The target is an NRDE family protein from unclassified Porticoccaceae.

Target sequence: MCLLAIAFNHRPDVALAVCSNRDEFYQRPTLPMHWWQDMPVLAGRDKKEGGTWMGLSRSGRFAAVTNFRDLSKPGFHEARPKSRGNLVTDFLCSQASAQNWVNSVLESLDLYGGFNLLIYDGEQLLYLNNFNNQVRSLEPGIYALSNHLLDSPWPKVDYARQRLTETLDDQRSNQQICDDLLGLLEKNQNYPDHLLPDTGVSADWERRLSSAFIVAEDYGTRASTSIVLSNSGSSVAERTYIKGIAEQSEIFTF

Starting nanobody and first template, numbered sequentially along the chain: QVQLVESGGGLVQAGGSLRLSCAASGRTYIIFRVGWFRQAQGKEREFVATIILEDDFTYYTNSVKGRFTISRDDATNTVYLQMNSLKPEDTAIYYCAAALDLFGLSLERTSEFNYWGQGTQVTVSS

Every structure and every effect on binding described here comes from computation rather than experiment.

Problem: What does p.Phe57Asn, in the binder's CDR2, do to predicted binding?

Solution: It weakens predicted binding, so the template stays. The binder's Phe57 rests against the target's Gln27, Arg28 and Lys48. These residues are polar at their tips, but their hydrocarbon stems give a ring something to lie on. The mutant has no reliable pose, so we can only infer that the small, polar asparagine covers this surface less well.

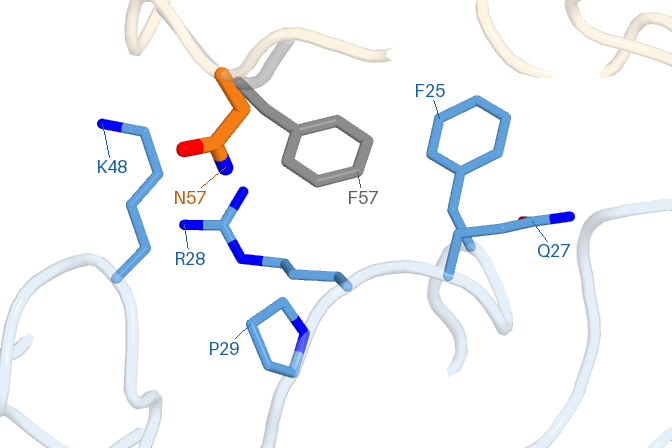
The p.Phe57Asn mutant is laid onto the template's pose, with the old side chain in gray, the new one in orange and target residues, including Gln27, Arg28 and Lys48, in blue. Here and below, any dashes link polar atoms that lie close in one sampled model; a bond that most other predictions lack is treated as absent in the text.

Problem: Is predicted binding lost with p.Leu53Thr/p.Phe57Leu/p.Ser106Asp?

Solution: Yes, it declines, and we keep the template. In CDR2, Leu53 leans on the target's Phe76, and threonine offers less nonpolar surface, while leucine at 57 gives up the ring. In CDR3, Ser106 grazes the target's Glu217 and Asp218, so aspartate could bring like charges together. Each is a plausible cost, but with simultaneous mutations and no trustworthy pose, we cannot assign the blame.

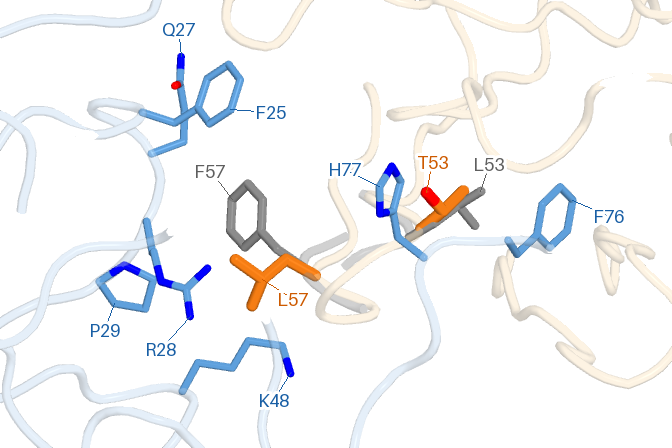
The p.Leu53Thr/p.Phe57Leu mutations are laid onto the template's pose near the target's Phe76, Gln27, Arg28 and Lys48.

Problem: The claim is that the CDR3 mutant p.Leu105Gln is a better predicted binder than the template. Agree or disagree?

Solution: Disagree; the prediction is about equal, and the template stands. Leu105 sits against the target's Arg208, Ala216 and Tyr219, and its backbone hydrogen-bonds to that of the target's Asp218. Glutamine is polar but has similar reach, and a backbone bond needs no particular side chain. That may explain the tolerance, though the mutant's pose is too uncertain to tell.

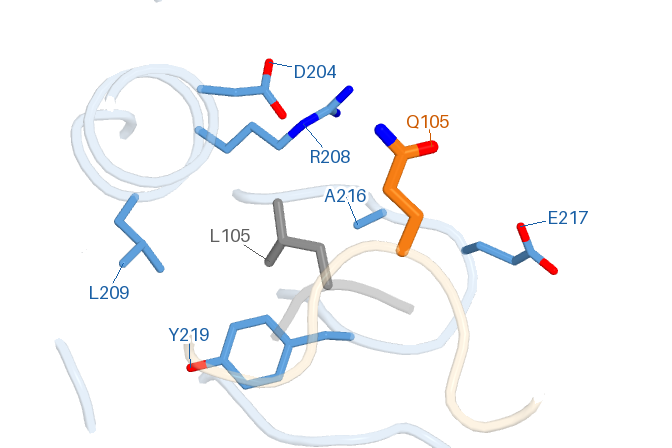
The p.Leu105Gln mutation is shown with the target's Arg208, Leu209, Ala216 and Tyr219.

Problem: What is the expected binding outcome of p.Leu107Val, also in CDR3?

Solution: Probably diminished binding, so we leave it behind. Leu107 fits against the target's Phe25, Gln27 and Asp218, and also makes a backbone hydrogen bond to that aspartate. Valine is still hydrophobic, but it is shorter and branches closer to the main chain. No dependable pose emerges, so a loss of reach remains our inference.

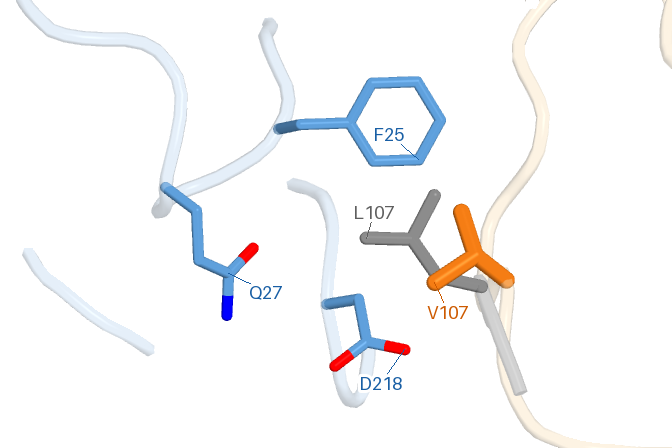
The p.Leu107Val mutation is shown beside the target's Phe25, Gln27 and Asp218.

Problem: Does p.Leu107Ala bring about stronger predicted binding than that of the template?

Solution: No, predicted binding weakens, and Leu107 stays. Alanine leaves just a methyl group where leucine meets the target's Phe25, Gln27 and Asp218. Again the pose is unresolved, but valine and alanine together suggest that this spot needs a side chain long enough to fill it.

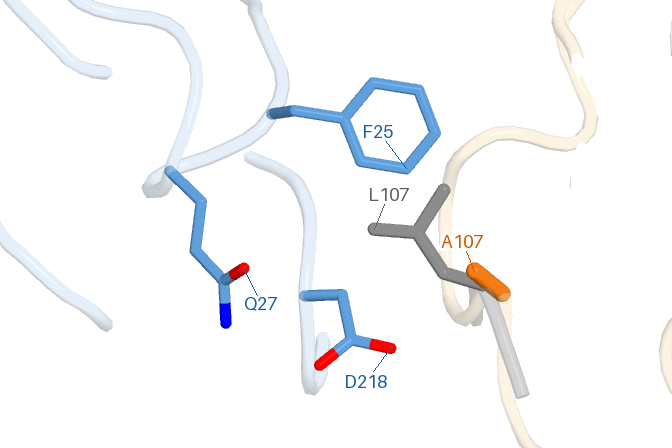
The p.Leu107Ala mutation is shown with the target's Phe25, Gln27 and Asp218.

Problem: What does p.Leu105Phe do to predicted binding?

Solution: It strengthens predicted binding, and this mutant becomes the template. Phe105 keeps leucine's contacts with the target's Arg208, Ala216 and Tyr219, along with the backbone bond to Asp218. It also reaches Trp205 and Leu209 on a target helix. The larger ring seems to fill an aromatic, largely nonpolar site that leucine only partly occupies. Elsewhere, the binder's Thr28 picks up contact with the target's Gly75.

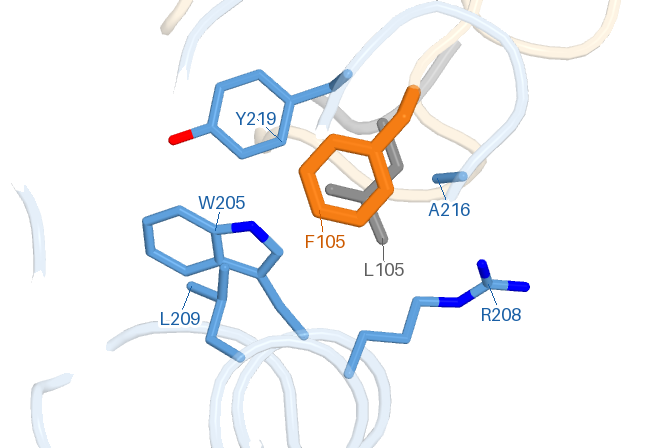
The p.Leu105Phe mutation is shown among the target's Trp205, Arg208, Leu209, Ala216 and Tyr219.

Problem: Is predicted binding lost with p.Tyr59Phe/p.Phe105Leu/p.Ser106His?

Solution: Yes, it falls, and the template is unchanged. Tyr59, in CDR2, touches the target's Gln27 and here loses its hydroxyl. Position 105 gives up the ring that reaches the target's Trp205 and Leu209, and bulkier histidine replaces a serine that now hydrogen-bonds to the target's Asp218. The previous mutant makes the return to leucine a likely contributor. The other mutations cannot be judged separately, and the pose is uncertain.

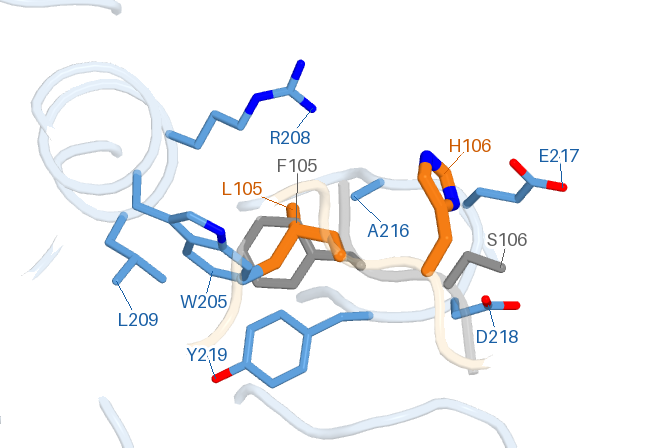
The p.Phe105Leu/p.Ser106His mutations are shown near the target's Trp205, Leu209, Glu217, Asp218 and Tyr219.

Problem: The claim is that the p.Phe57Trp mutant is a better predicted binder than the template. Agree or disagree?

Solution: Agree, it is predicted to bind better, and we carry it forward. Trp57 holds on to the target's Gln27, Arg28 and Lys48 and extends to Phe25. An indole offers a broad face for both aromatic neighbors and the long side chains of arginine and lysine. Since the mutants with asparagine or leucine here fare worse, we infer that this patch favors a large ring.

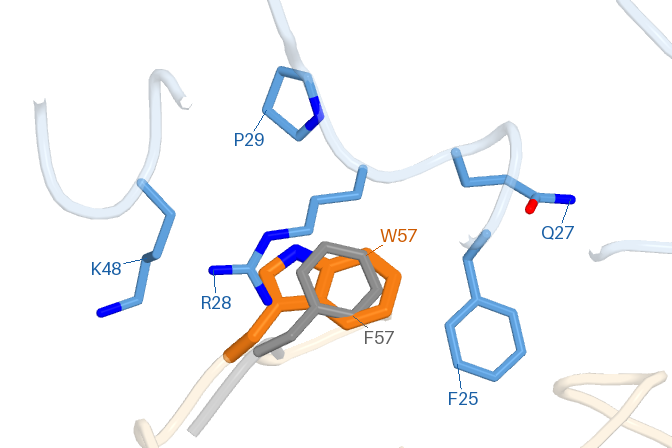
The p.Phe57Trp mutation is shown with the target's Phe25, Gln27, Arg28 and Lys48.

Problem: What is the expected binding outcome of p.Tyr29Phe, in CDR1?

Solution: Probably unchanged binding, so the template keeps its tyrosine. Tyr29 lies against the target's Pro74 and shares a backbone hydrogen bond with Gly75. Phe29 trades these for a backbone bond to the target's His77. Meanwhile, the binder's Phe32 gains contact with the target's Leu71, and the binder's Phe103 with the target's Leu209. The exchanges appear to balance, and the hydroxyl seems dispensable.

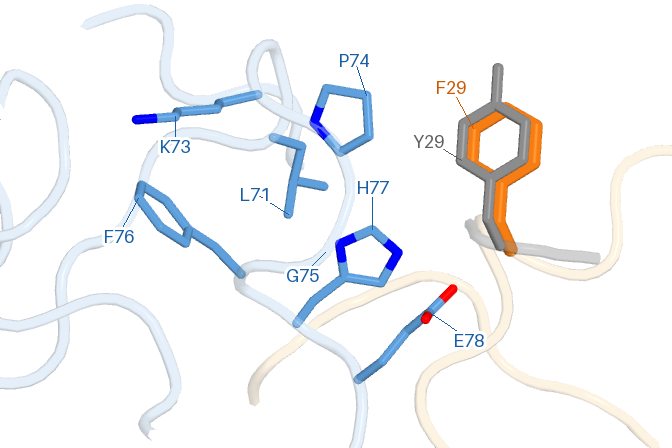
The p.Tyr29Phe mutation is shown beside the target loop containing Pro74, Gly75, Phe76 and His77.

Problem: Does p.Ala99Ile, near the start of CDR3, bring about stronger predicted binding than that of the template?

Solution: Yes, much stronger binding is predicted, and we have a new template. Yet neither alanine nor isoleucine makes steady contact with the target at this stage. The binder's Asp101 even loses its hydrogen bond and packing with the target's Trp205. The contacts do not explain the gain. Perhaps the larger hydrophobic side chain braces CDR3 from within, but that is conjecture.

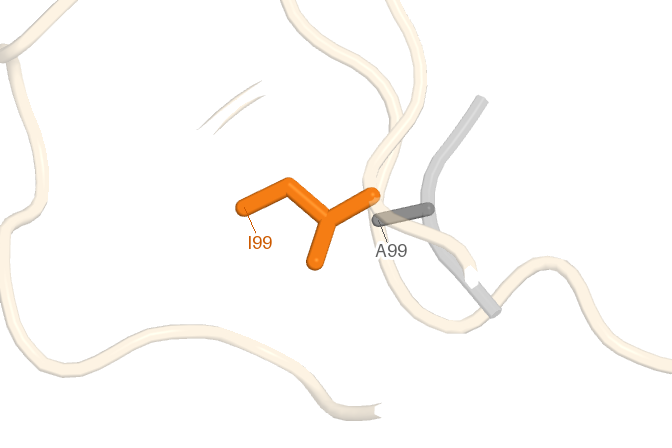
The p.Ala99Ile mutation is shown with no target residue close enough to be drawn.

Problem: What does p.Phe105Ile do to predicted binding?

Solution: It weakens predicted binding, so Phe105 remains. Isoleucine still meets the target's Trp205, Arg208, Ala216 and Tyr219 and keeps the backbone bond to Asp218. However, it loses the target's Leu209 and a backbone bond to Tyr219 that phenylalanine makes in this template. Leucine, isoleucine and glutamine all lack a broad, flat ring, which suggests that shape matters here more than hydrophobicity alone.

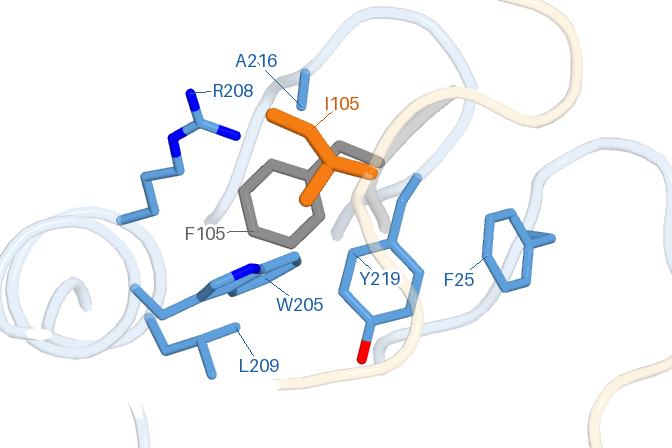
The p.Phe105Ile mutation is shown among the target's Trp205, Arg208, Leu209, Ala216 and Tyr219.

Problem: Is predicted binding lost with p.Ile31Tyr, in CDR1?

Solution: Yes, it drops sharply, and we keep the template. Ile31 only brushes the target's His77, so it might look free to vary. But Tyr31 finds no steady contact, the pose shifts, and the binder's Tyr29 comes away from the target's Pro74. The bulky ring may be hard to accommodate without disturbing how CDR1 sits. A residue can matter even when it hardly touches the target.

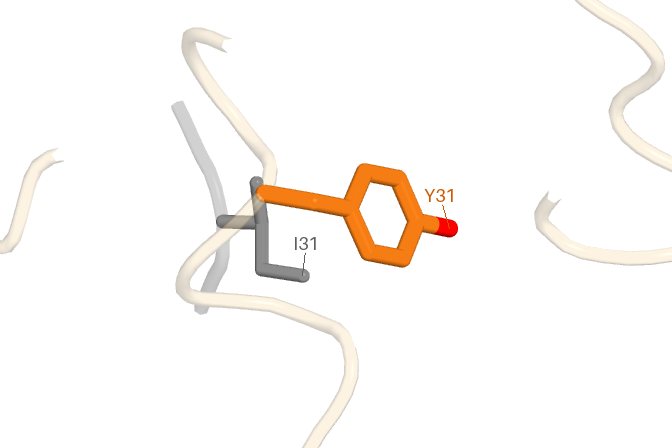
For p.Ile31Tyr, the old binder is laid onto the new pose, with no target residue near enough to be drawn.

Problem: The claim is that the p.Thr28His/p.Tyr29Phe/p.Leu102Phe mutant is a better predicted binder than the template. Agree or disagree?

Solution: Agree, predicted binding improves, and all three mutations enter the template. In CDR3, Phe102 keeps leucine's contacts with the target's Trp205 and Leu209 and adds Val201, a nonpolar cluster well suited to a ring. In CDR1, position 28 has no steady contact before or after. Position 29 leaves the target's Pro74 for Gly75, where it packs and makes a backbone hydrogen bond. The binder's Ile30 also settles against the target's Leu71, Lys73 and His77. Although p.Tyr29Phe alone is about neutral in an earlier template, nothing isolates the source of this gain, so the credit goes to the set.

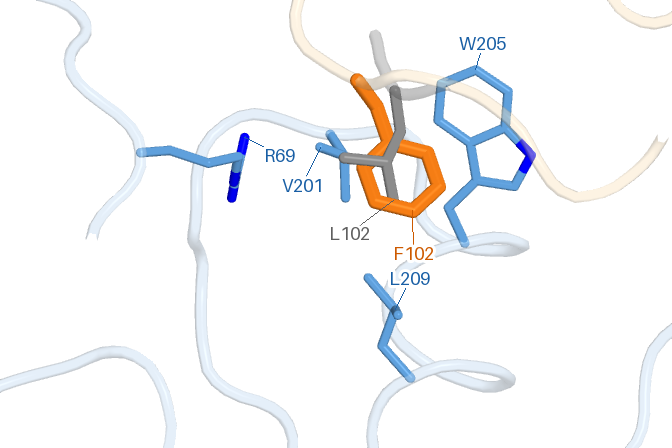
The p.Leu102Phe mutation is shown with the target's Arg69, Val201, Trp205 and Leu209.

Problem: What is the expected binding outcome of p.Ile31Val?

Solution: Probably unchanged binding, and the template retains isoleucine. By now, Ile31 rests on the target's Phe76 and forms backbone hydrogen bonds with Gly75 and His77. Valine preserves all of this. Set beside the tyrosine mutant, the result suggests that a compact, branched side chain suits the position and that isoleucine's extra carbon adds little.

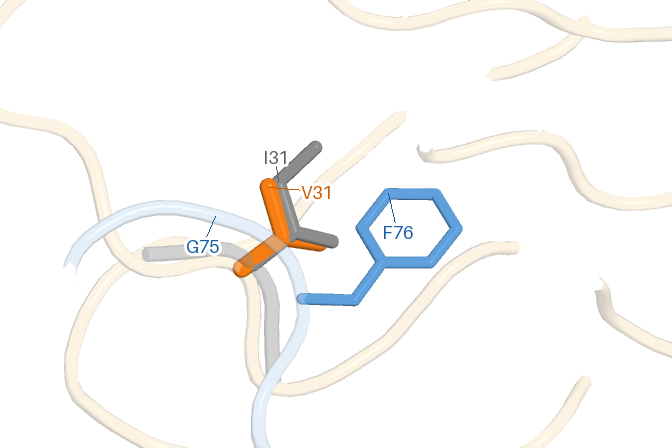
The p.Ile31Val mutation is shown next to the target's Gly75 and Phe76.

Problem: Does p.Phe32Glu/p.Glu54Trp/p.Asp55Trp bring about stronger predicted binding than that of the template?

Solution: No, predicted binding is far weaker, and the template stays. In CDR1, Phe32 nestles against the target's Arg69, Leu71 and His77, whereas Glu32 keeps only His77, now with a hydrogen bond. In CDR2, Glu54 loses its salt bridge to the target's Arg84, and Trp54 lies against Asn67, Arg69 and His77. The binder's Asp55 loses its salt bridge to the target's Arg28 and its backbone bond to Lys48, with Trp55 touching Glu24, Phe25 and Arg28 instead. This does remove a like-charge pairing with the target's Glu49.

Elsewhere, the binder's Ala24 and Trp57 lose the target's Phe76 and Lys48, respectively, while framework Asp74 gains a hydrogen bond to the backbone of the target's Ala79. The new contacts apparently cannot repay the lost charge pairs and packing, though we cannot apportion the cost.

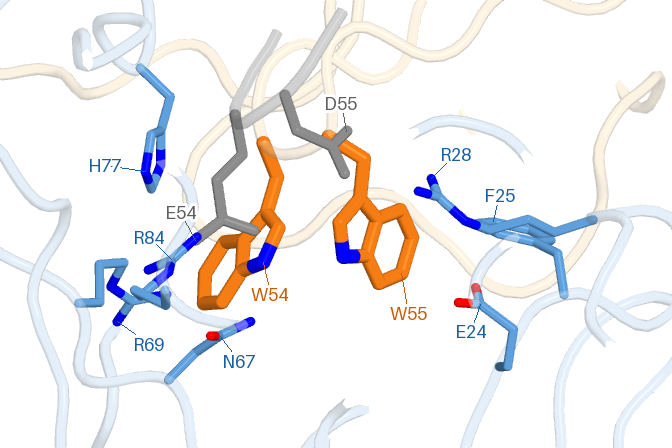
The p.Glu54Trp/p.Asp55Trp mutations are shown with the target's Glu24, Phe25, Arg28, Asn67, Arg69, His77 and Arg84.

Problem: What does p.Phe29Gly/p.Asp55Glu/p.Leu107Ile do to predicted binding?

Solution: It weakens predicted binding greatly, and we do not adopt it. Glycine removes the ring beside the target's Gly75 and may loosen CDR1. Glutamate keeps the charge at 55 but lengthens a side chain poised between the target's attractive Arg28 and repulsive Glu49. Isoleucine at 107 moves the branch point, which could spoil the fit against the target's Phe25, Gln27 and Asp218. With no reliable pose and the mutations combined, these remain possibilities.

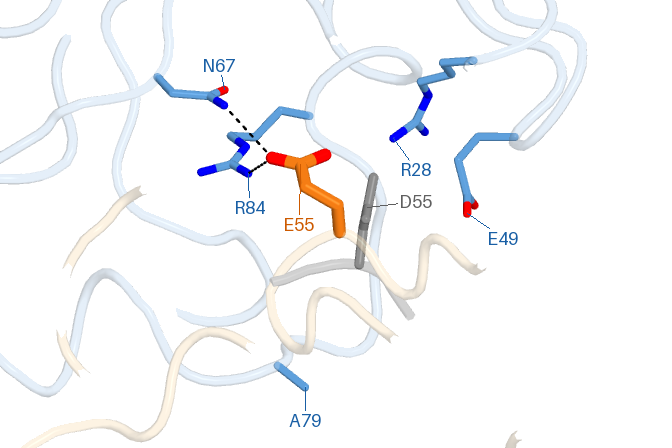
The p.Asp55Glu mutation is shown with the target's Arg28, Glu49, Asn67, Ala79 and Arg84.

The best design overall is therefore the template carrying p.Thr28His/p.Tyr29Phe/p.Phe57Trp/p.Ala99Ile/p.Leu102Phe/p.Leu105Phe. It is predicted to bind far better than the starting nanobody, and its interface is modelled with confidence.

Final sequence: QVQLVESGGGLVQAGGSLRLSCAASGRHFIIFRVGWFRQAQGKEREFVATIILEDDWTYYTNSVKGRFTISRDDATNTVYLQMNSLKPEDTAIYYCAAILDFFGFSLERTSEFNYWGQGTQVTVSS

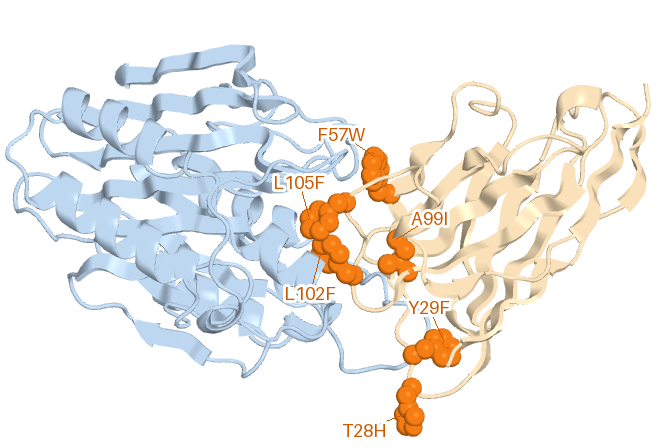
The whole final complex is shown with the target in pale blue, the binder in pale orange and the side chains that differ from the start as orange spheres.

So what does this target want from a binder? In CDR3, the predictions favor phenylalanine at 105, filling the site formed by the target's Trp205, Arg208, Leu209, Ala216 and Tyr219, with Phe102 alongside as part of a favorable set. They strongly favor isoleucine over alanine at 99, which touches the target's Trp205 in the final model. They also favor keeping Leu107 against the target's Phe25, near the binder's hydrogen bonds to Asp218 and the salt bridge from the binder's Arg109 to the target's Glu217.

In CDR2, they favor tryptophan at 57, spread over the target's Phe25, Gln27, Arg28 and Lys48. Less directly, they support keeping Glu54 and Asp55 paired with the target's Arg84 and Arg28. In CDR1, they favor isoleucine or valine at 31 and, more tentatively, rings at 29 and 32. These residues follow the target loop around Phe76, which the binder's Leu53 and framework also contact.

The predictions argue against shrinking binder positions 57 or 107, giving up the ring at 105, placing tyrosine at 31, or exchanging the CDR2 acids for tryptophans while making position 32 acidic.